# Nanobody substitutions against a methylated-DNA--protein-cysteine methyltransferase

The target is a methylated-DNA--protein-cysteine methyltransferase from unclassified Bacteroidota.

Target sequence: MKVQVFEKAYFKSPIGLLELRGSSKGISKIIFLNESDVSDVDFDVVPECLQDCVNQFKEFFAGKRKEFNLLLDYKGSAFQCKVWKKILDIPYGKVLTYSELSEIVRNLDSIRAVASANSKNPIPIIIPCHRVVGVNHKLVGYLGGIWRKEWLLNFESGITQTTLF

Starting nanobody, numbered sequentially rather than by an antibody scheme: QVQLVESGGGLVQAGGSLRLSCAASGSYDGFLGTGWYRQAPGKQRELVAAILLLGRTKYADSVKGRFTISRDNAKNTVYLQMNSLKPGDTAVYYCNLKAILNRKLESYWGQGTQVTVSS

Predicted complex (target, then binder):
């Protein structure tokens, strides 16, 4: 028998369907789902531990929230967690390059390791790995597809936007 | 920094066409996207059309099939071809450019050009 260690909720966003995972210890994972998986999803069921997360995503995508105030329960190597902690500090509407992030975390020799940790971000959007960009501010890549990163950056750049970009 | 100059607005009869232009000058660290917004009196500014960094276009539902956005990279100019104009398209049209400057995501606006569609 499989013991469940997390609750699930689903959120339909402008960048696709999100599966939210967490417990009383906090949000542990966010997964981008394919549109073909939508028919089996019950959007009306939101466990208590995930209600704040769903509400804050509603506010974020409506342009009314720029910072998340949620308890996070992510796991990784000491280096991965250090990288994710520094990414979490990147404010809404700002970016860092991979080289800048590498200097903050360790040194420039760590760029590949930092890029690898960024790509393994368990809680995208909330841990804003989309705010880390390549040389000459190229997007490079994103774990959920580069179009989602492009969308998020364009969304954050508009202070006066009334709807989605 | 960045300056945007719109042109091509004016008065036109319903069913007519206009072509808006927006020339961009100045400097920034990285391009993210460009496009057109519009604002009618008493209403919020709304997206009309955009071209994103990777070349993908987006249109408001109300203008799909009638408006076409394009960009001339050599002239650093974005265009909005507006066909089959309706009185409901009457608004001030604003050019927008989204870019990175000094690690901040910036949104630059033109001064706007009036489009008036008479019935």

All structures and effects described here are computational predictions of the binding interface, not measurements.

## CDR2 and CDR3 around target Glu150 and Val95

The first mutant, Arg56→Leu + Ile100→Asn, is disfavored by the calculation relative to the starting design. Binder Arg56 forms a salt bridge with target Glu150, and binder Ile100 rests against target Val95 and His137. The mutant gives up both a charge and a nonpolar surface, and it cannot be placed reliably on the target. Either substitution could be responsible.

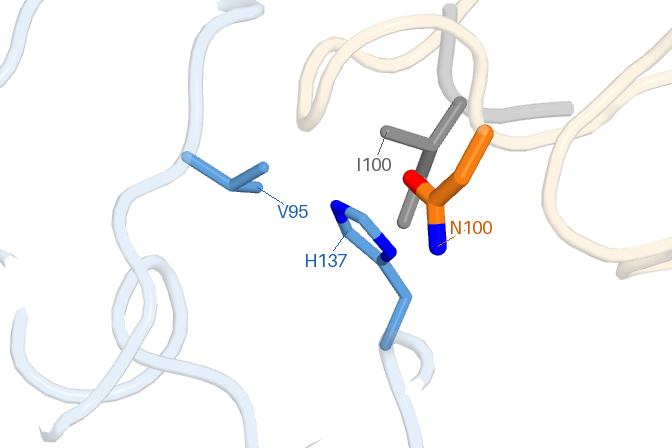
Ile100→Asn overlaid on the earlier pose, with the old side chain in gray, the new one in orange and target Val95 and His137 in blue. In every panel, a dashed line is a polar contact in that particular model; only those that persist from model to model count as bonds in the text.

Leu54→Val is expected to hurt. Leu54 lies against target Ile146 and Glu150, and its backbone hydrogen-bonds to Glu150. The shorter, β-branched valine may fail to reach this patch, though there is no dependable model of the mutant to confirm it.

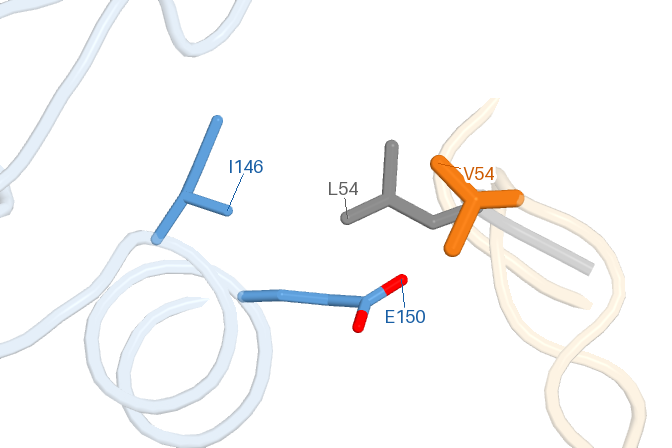
Leu54→Val overlaid on the earlier pose, beside target Ile146 and Glu150.

## CDR3 along the target's Gly93–Val95 loop

Arg103→Gly leaves predicted affinity about the same, so the starting design stays. Both residues make a backbone-to-backbone hydrogen bond with target Val95. That bond needs no side chain, which probably explains the tolerance.

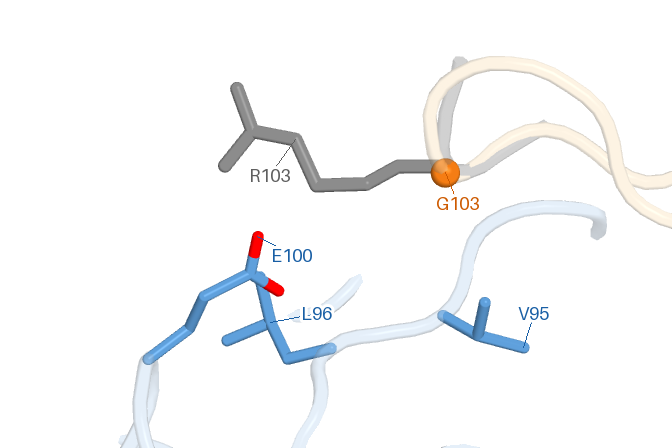
Arg103→Gly near target Val95, Leu96 and Glu100.

With Lys104→Trp, predicted affinity is higher, and this mutant becomes the best design so far. Lysine touches target Lys94, whereas tryptophan covers both Gly93 and Lys94. The flat ring plausibly suits this loop better than a second positive charge. Binder Arg103 also gains contact with Lys94, and binder Ser107 forms a backbone hydrogen bond with target Ser157.

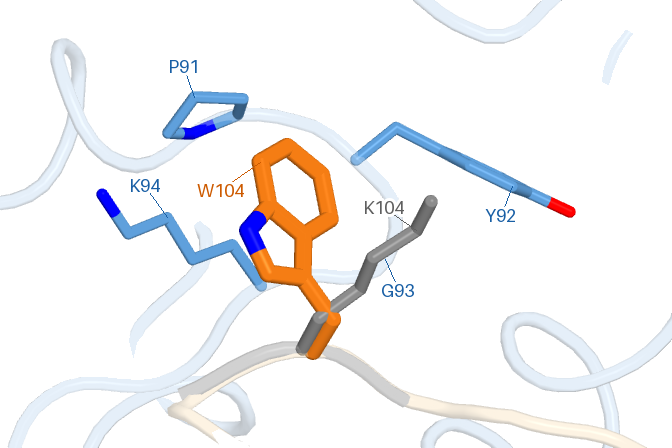
Lys104→Trp beside target Pro91, Tyr92, Gly93 and Lys94.

## CDR1 and CDR2 on the target's Ile146–Ser157 helix

Leu32→Asn, made with Trp104 in place, is strongly disfavored by the calculation. In the best design so far, Leu32 contacts target Leu153 while its backbone hydrogen-bonds to target Asn154. Asparagine is similar in size but polar, and yields no trustworthy bound arrangement, suggesting that nonpolar character matters here.

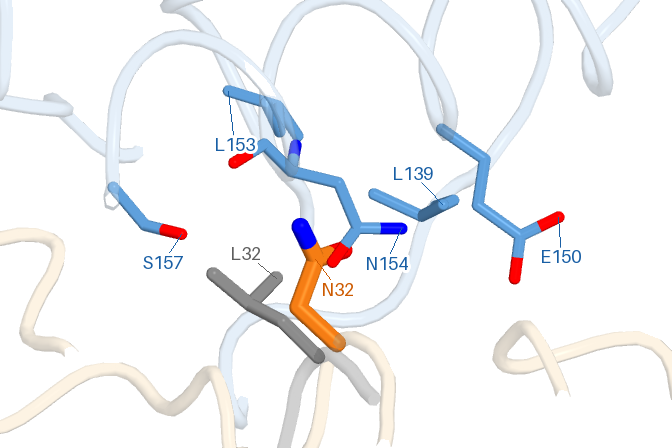
Leu32→Asn among target Leu139, Glu150, Leu153, Asn154 and Ser157.

Leu32→Thr is predicted to be very damaging. Threonine keeps both of leucine's interactions and adds a hydrogen bond to target Asn154, as does the backbone of binder Gly33. Binder Ser107, however, loses its bond to target Ser157. These contacts do not readily explain so large a drop.

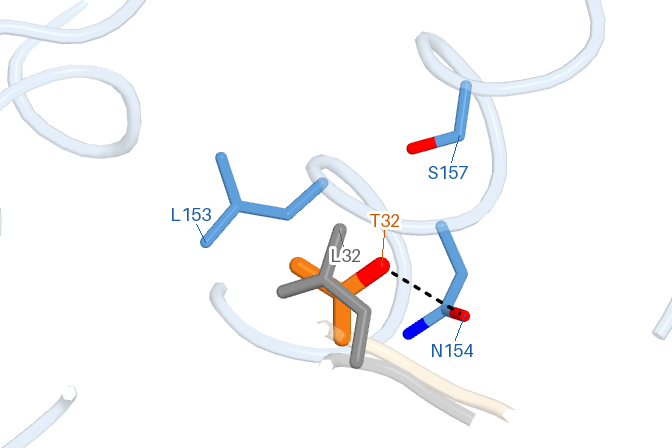
Leu32→Thr with target Leu153, Asn154 and Ser157.

For Leu32→Arg + Leu54→Phe, predicted affinity is far lower. The leucines lie on the target helix, at Leu153 and at Ile146 and Glu150 respectively. Larger replacements, one of them charged, may crowd it, but the mutant's placement is uncertain and the two effects cannot be separated.

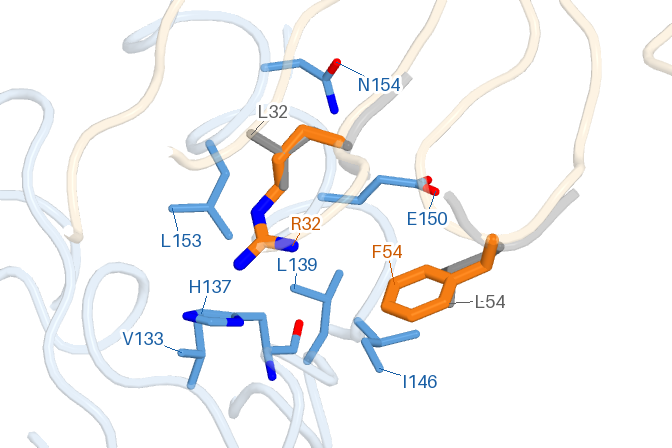
Leu32→Arg + Leu54→Phe overlaid on the earlier pose, near target Leu139, Ile146, Glu150 and Leu153.

The calculation also heavily disfavors Leu52→Arg + Leu54→Ile. Leu52 sits against target Glu150 and Phe165. Arginine could in principle pair with the glutamate, yet no reliable complex emerges. A long charged chain may fit poorly beside Phe165, or isoleucine, β-branched like valine, may sit badly against target Ile146.

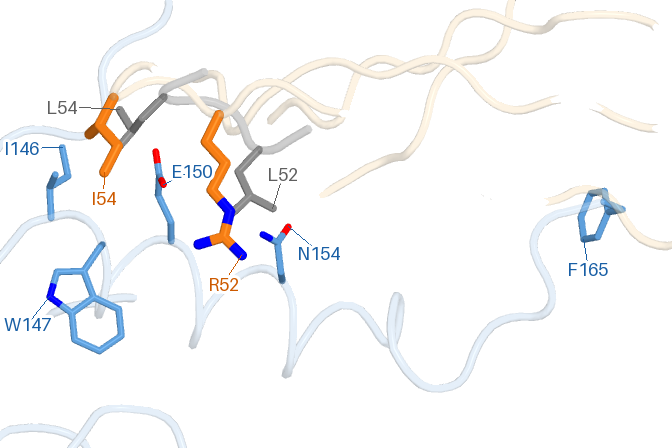
Leu52→Arg + Leu54→Ile with target Ile146, Trp147, Glu150, Asn154 and Phe165.

## The binder loops around target Leu153, Asn154 and Ser157

Lys98→Arg + Leu105→Pro is expected to hurt badly. Lys98 runs along target Asn154, Ser157 and Phe165. Leu105 nestles among target Gly93, Val95, Leu153, Glu156 and Ser157, with a backbone hydrogen bond to Gly93. The mutant has no convincing bound model. Proline, which lacks a backbone NH and constrains the loop, is a plausible cause, but arginine may contribute.

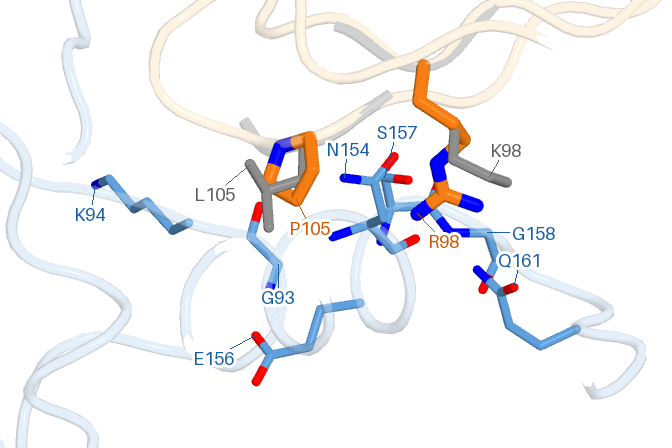
Lys98→Arg + Leu105→Pro overlaid on the earlier pose, near target Gly93, Asn154, Glu156 and Ser157.

Gly33→Ser + Leu53→Arg is predicted to be advantageous, and both substitutions are carried forward. Gly33 only grazes target Asn154, while serine hydrogen-bonds to it. Position 53 trades contact with target Leu139 for a hydrogen bond to the backbone of target His137, keeping its own backbone bond to Glu150.

The new polar contacts appear to outweigh the losses: binder Leu32 no longer bonds to Asn154, and binder Leu47 and Leu52 lose touch with target Phe165. Neither substitution can be credited alone.

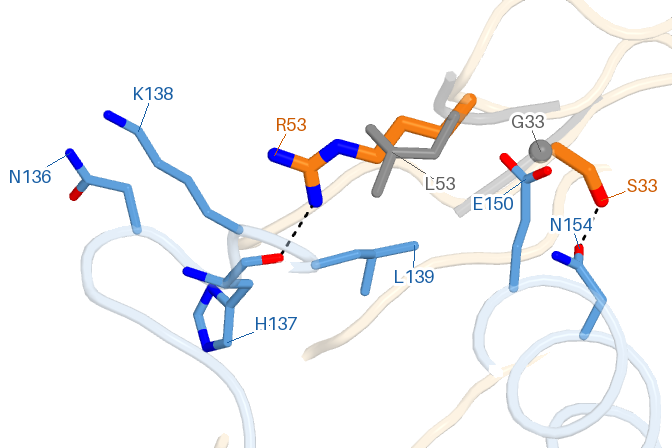
Gly33→Ser + Leu53→Arg with target His137, Leu139, Glu150 and Asn154.

On this new background, Leu32→Phe sharply lowers predicted affinity. Leucine still touches target Leu153, whereas the phenylalanine mutant cannot be positioned with confidence. Taken with the earlier substitutions, this suggests that the site needs leucine's shape as well as its hydrophobicity.

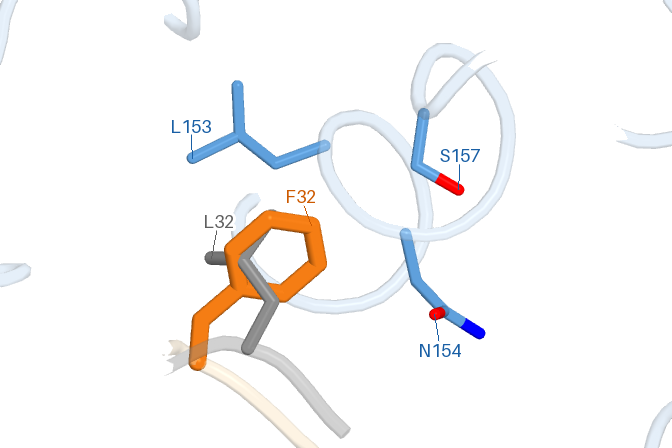
Leu32→Phe beside target Leu153, Asn154 and Ser157.

Leu105→His is predicted to be highly damaging. Histidine retains most of leucine's contacts and hydrogen-bonds to the backbone of target Ser157, but loses target Val95. Binder Leu32 also leaves target Leu153, and binder Lys98 exchanges target Asn154 for Gly158 and Ile159. A polar ring probably fits this partly hydrophobic pocket less well than leucine.

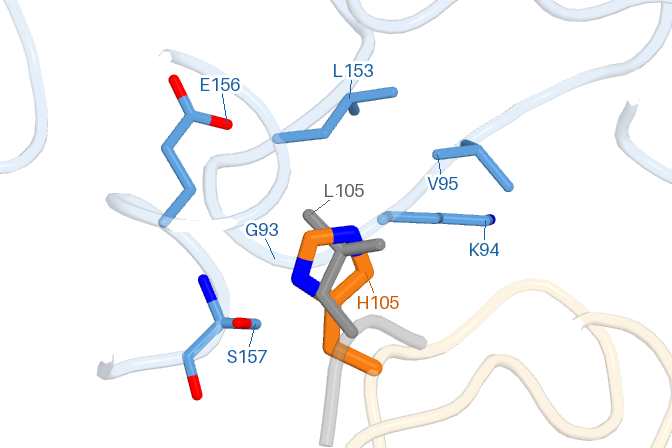
Leu105→His among target Gly93, Val95, Leu153, Glu156 and Ser157.

Predicted affinity is much lower with Asp29→Leu + Lys98→Asn. Asp29 rests on target His137, but leucine finds no stable partner. Asn98 hydrogen-bonds to target Ser157 yet lacks the longer lysine's contact with Asn154. The nanobody also shifts on the target, and either substitution could be the cause.

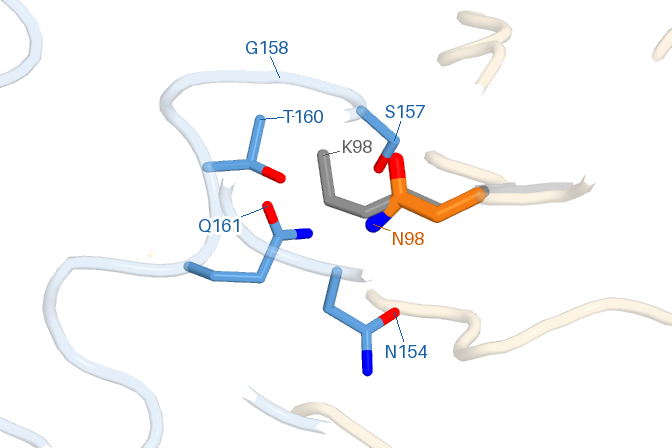
Lys98→Asn near target Asn154, Ser157, Gly158, Thr160 and Gln161.

## CDR2 between the helix and the target's C-terminus

Leu52→Tyr is predicted to be tolerated, with no clear gain, so leucine stays. Tyrosine preserves the contact with target Glu150 and extends to Asn154. There seems to be room for a larger uncharged side chain, but little reward for it.

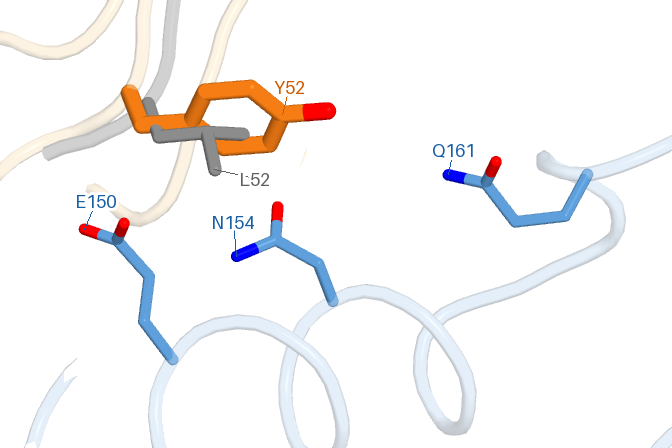
Leu52→Tyr with target Glu150, Asn154 and Gln161.

Lys58→Tyr is favored by the calculation and is kept. In the best design so far, Lys58 merely brushes target Trp151. Tyrosine settles against both Trp151 and Phe165, and its ring likely suits this aromatic patch better than a flexible charged chain. Binder Leu52 regains Phe165, while binder Leu32 loses contact with target Leu153.

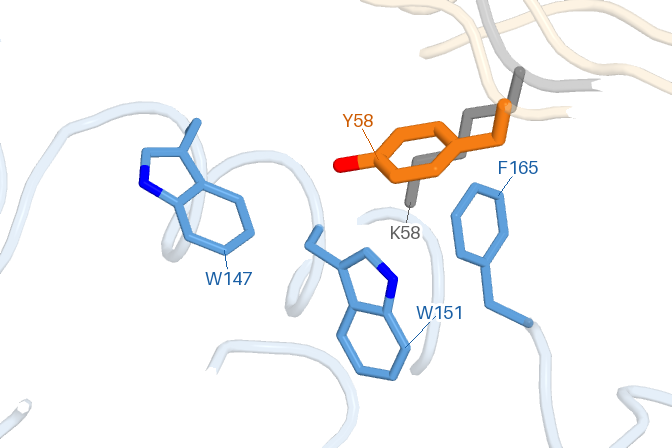
Lys58→Tyr beside target Trp147, Trp151 and Phe165.

## The whole interface

The best design overall carries Gly33→Ser + Leu53→Arg + Lys58→Tyr + Lys104→Trp. Its predicted affinity is far higher than the starting design's, and its interface is modelled with confidence.

Final sequence: QVQLVESGGGLVQAGGSLRLSCAASGSYDGFLSTGWYRQAPGKQRELVAAILRLGRTYYADSVKGRFTISRDNAKNTVYLQMNSLKPGDTAVYYCNLKAILNRWLESYWGQGTQVTVSS

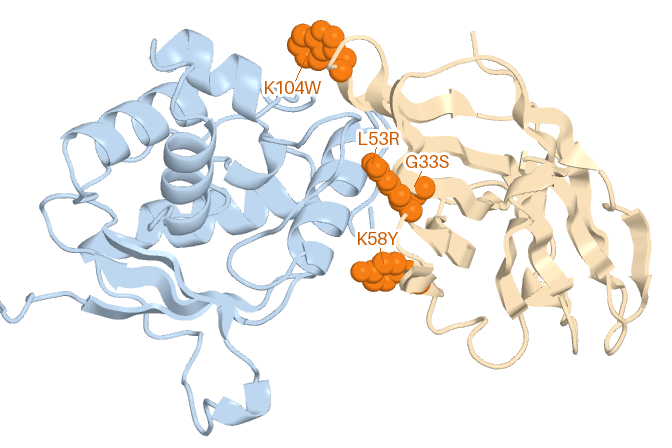
The final complex, with the target in pale blue, the binder in pale orange and the side chains that differ from the start as orange spheres.

The predictions favor aromatic side chains at two binder positions: tryptophan at 104, over target Gly93 and Lys94, and tyrosine at 58, against target Trp151 and Phe165. They also favor binder Ser33 and Arg53 as a pair, hydrogen-bonding to target Asn154 and the His137 backbone.

Leucine is preferred at binder position 54, against target Ile146 and Glu150, and at 105, between the target's Gly93 loop and its helix. It is also preferred at 32, although its target contacts come and go, so it may partly serve to shape CDR1. Binder Asp29, Arg56, Lys98 and Ile100 are sensible to retain, though they are replaced only in double mutants. Position 103 tolerates glycine and position 52 tolerates tyrosine.

The calculations argue against polar or aromatic replacements at 32, β-branched residues at 54, and histidine or probably proline at 105. At 32 and 105, an added hydrogen bond is not predicted to make up for losing leucine.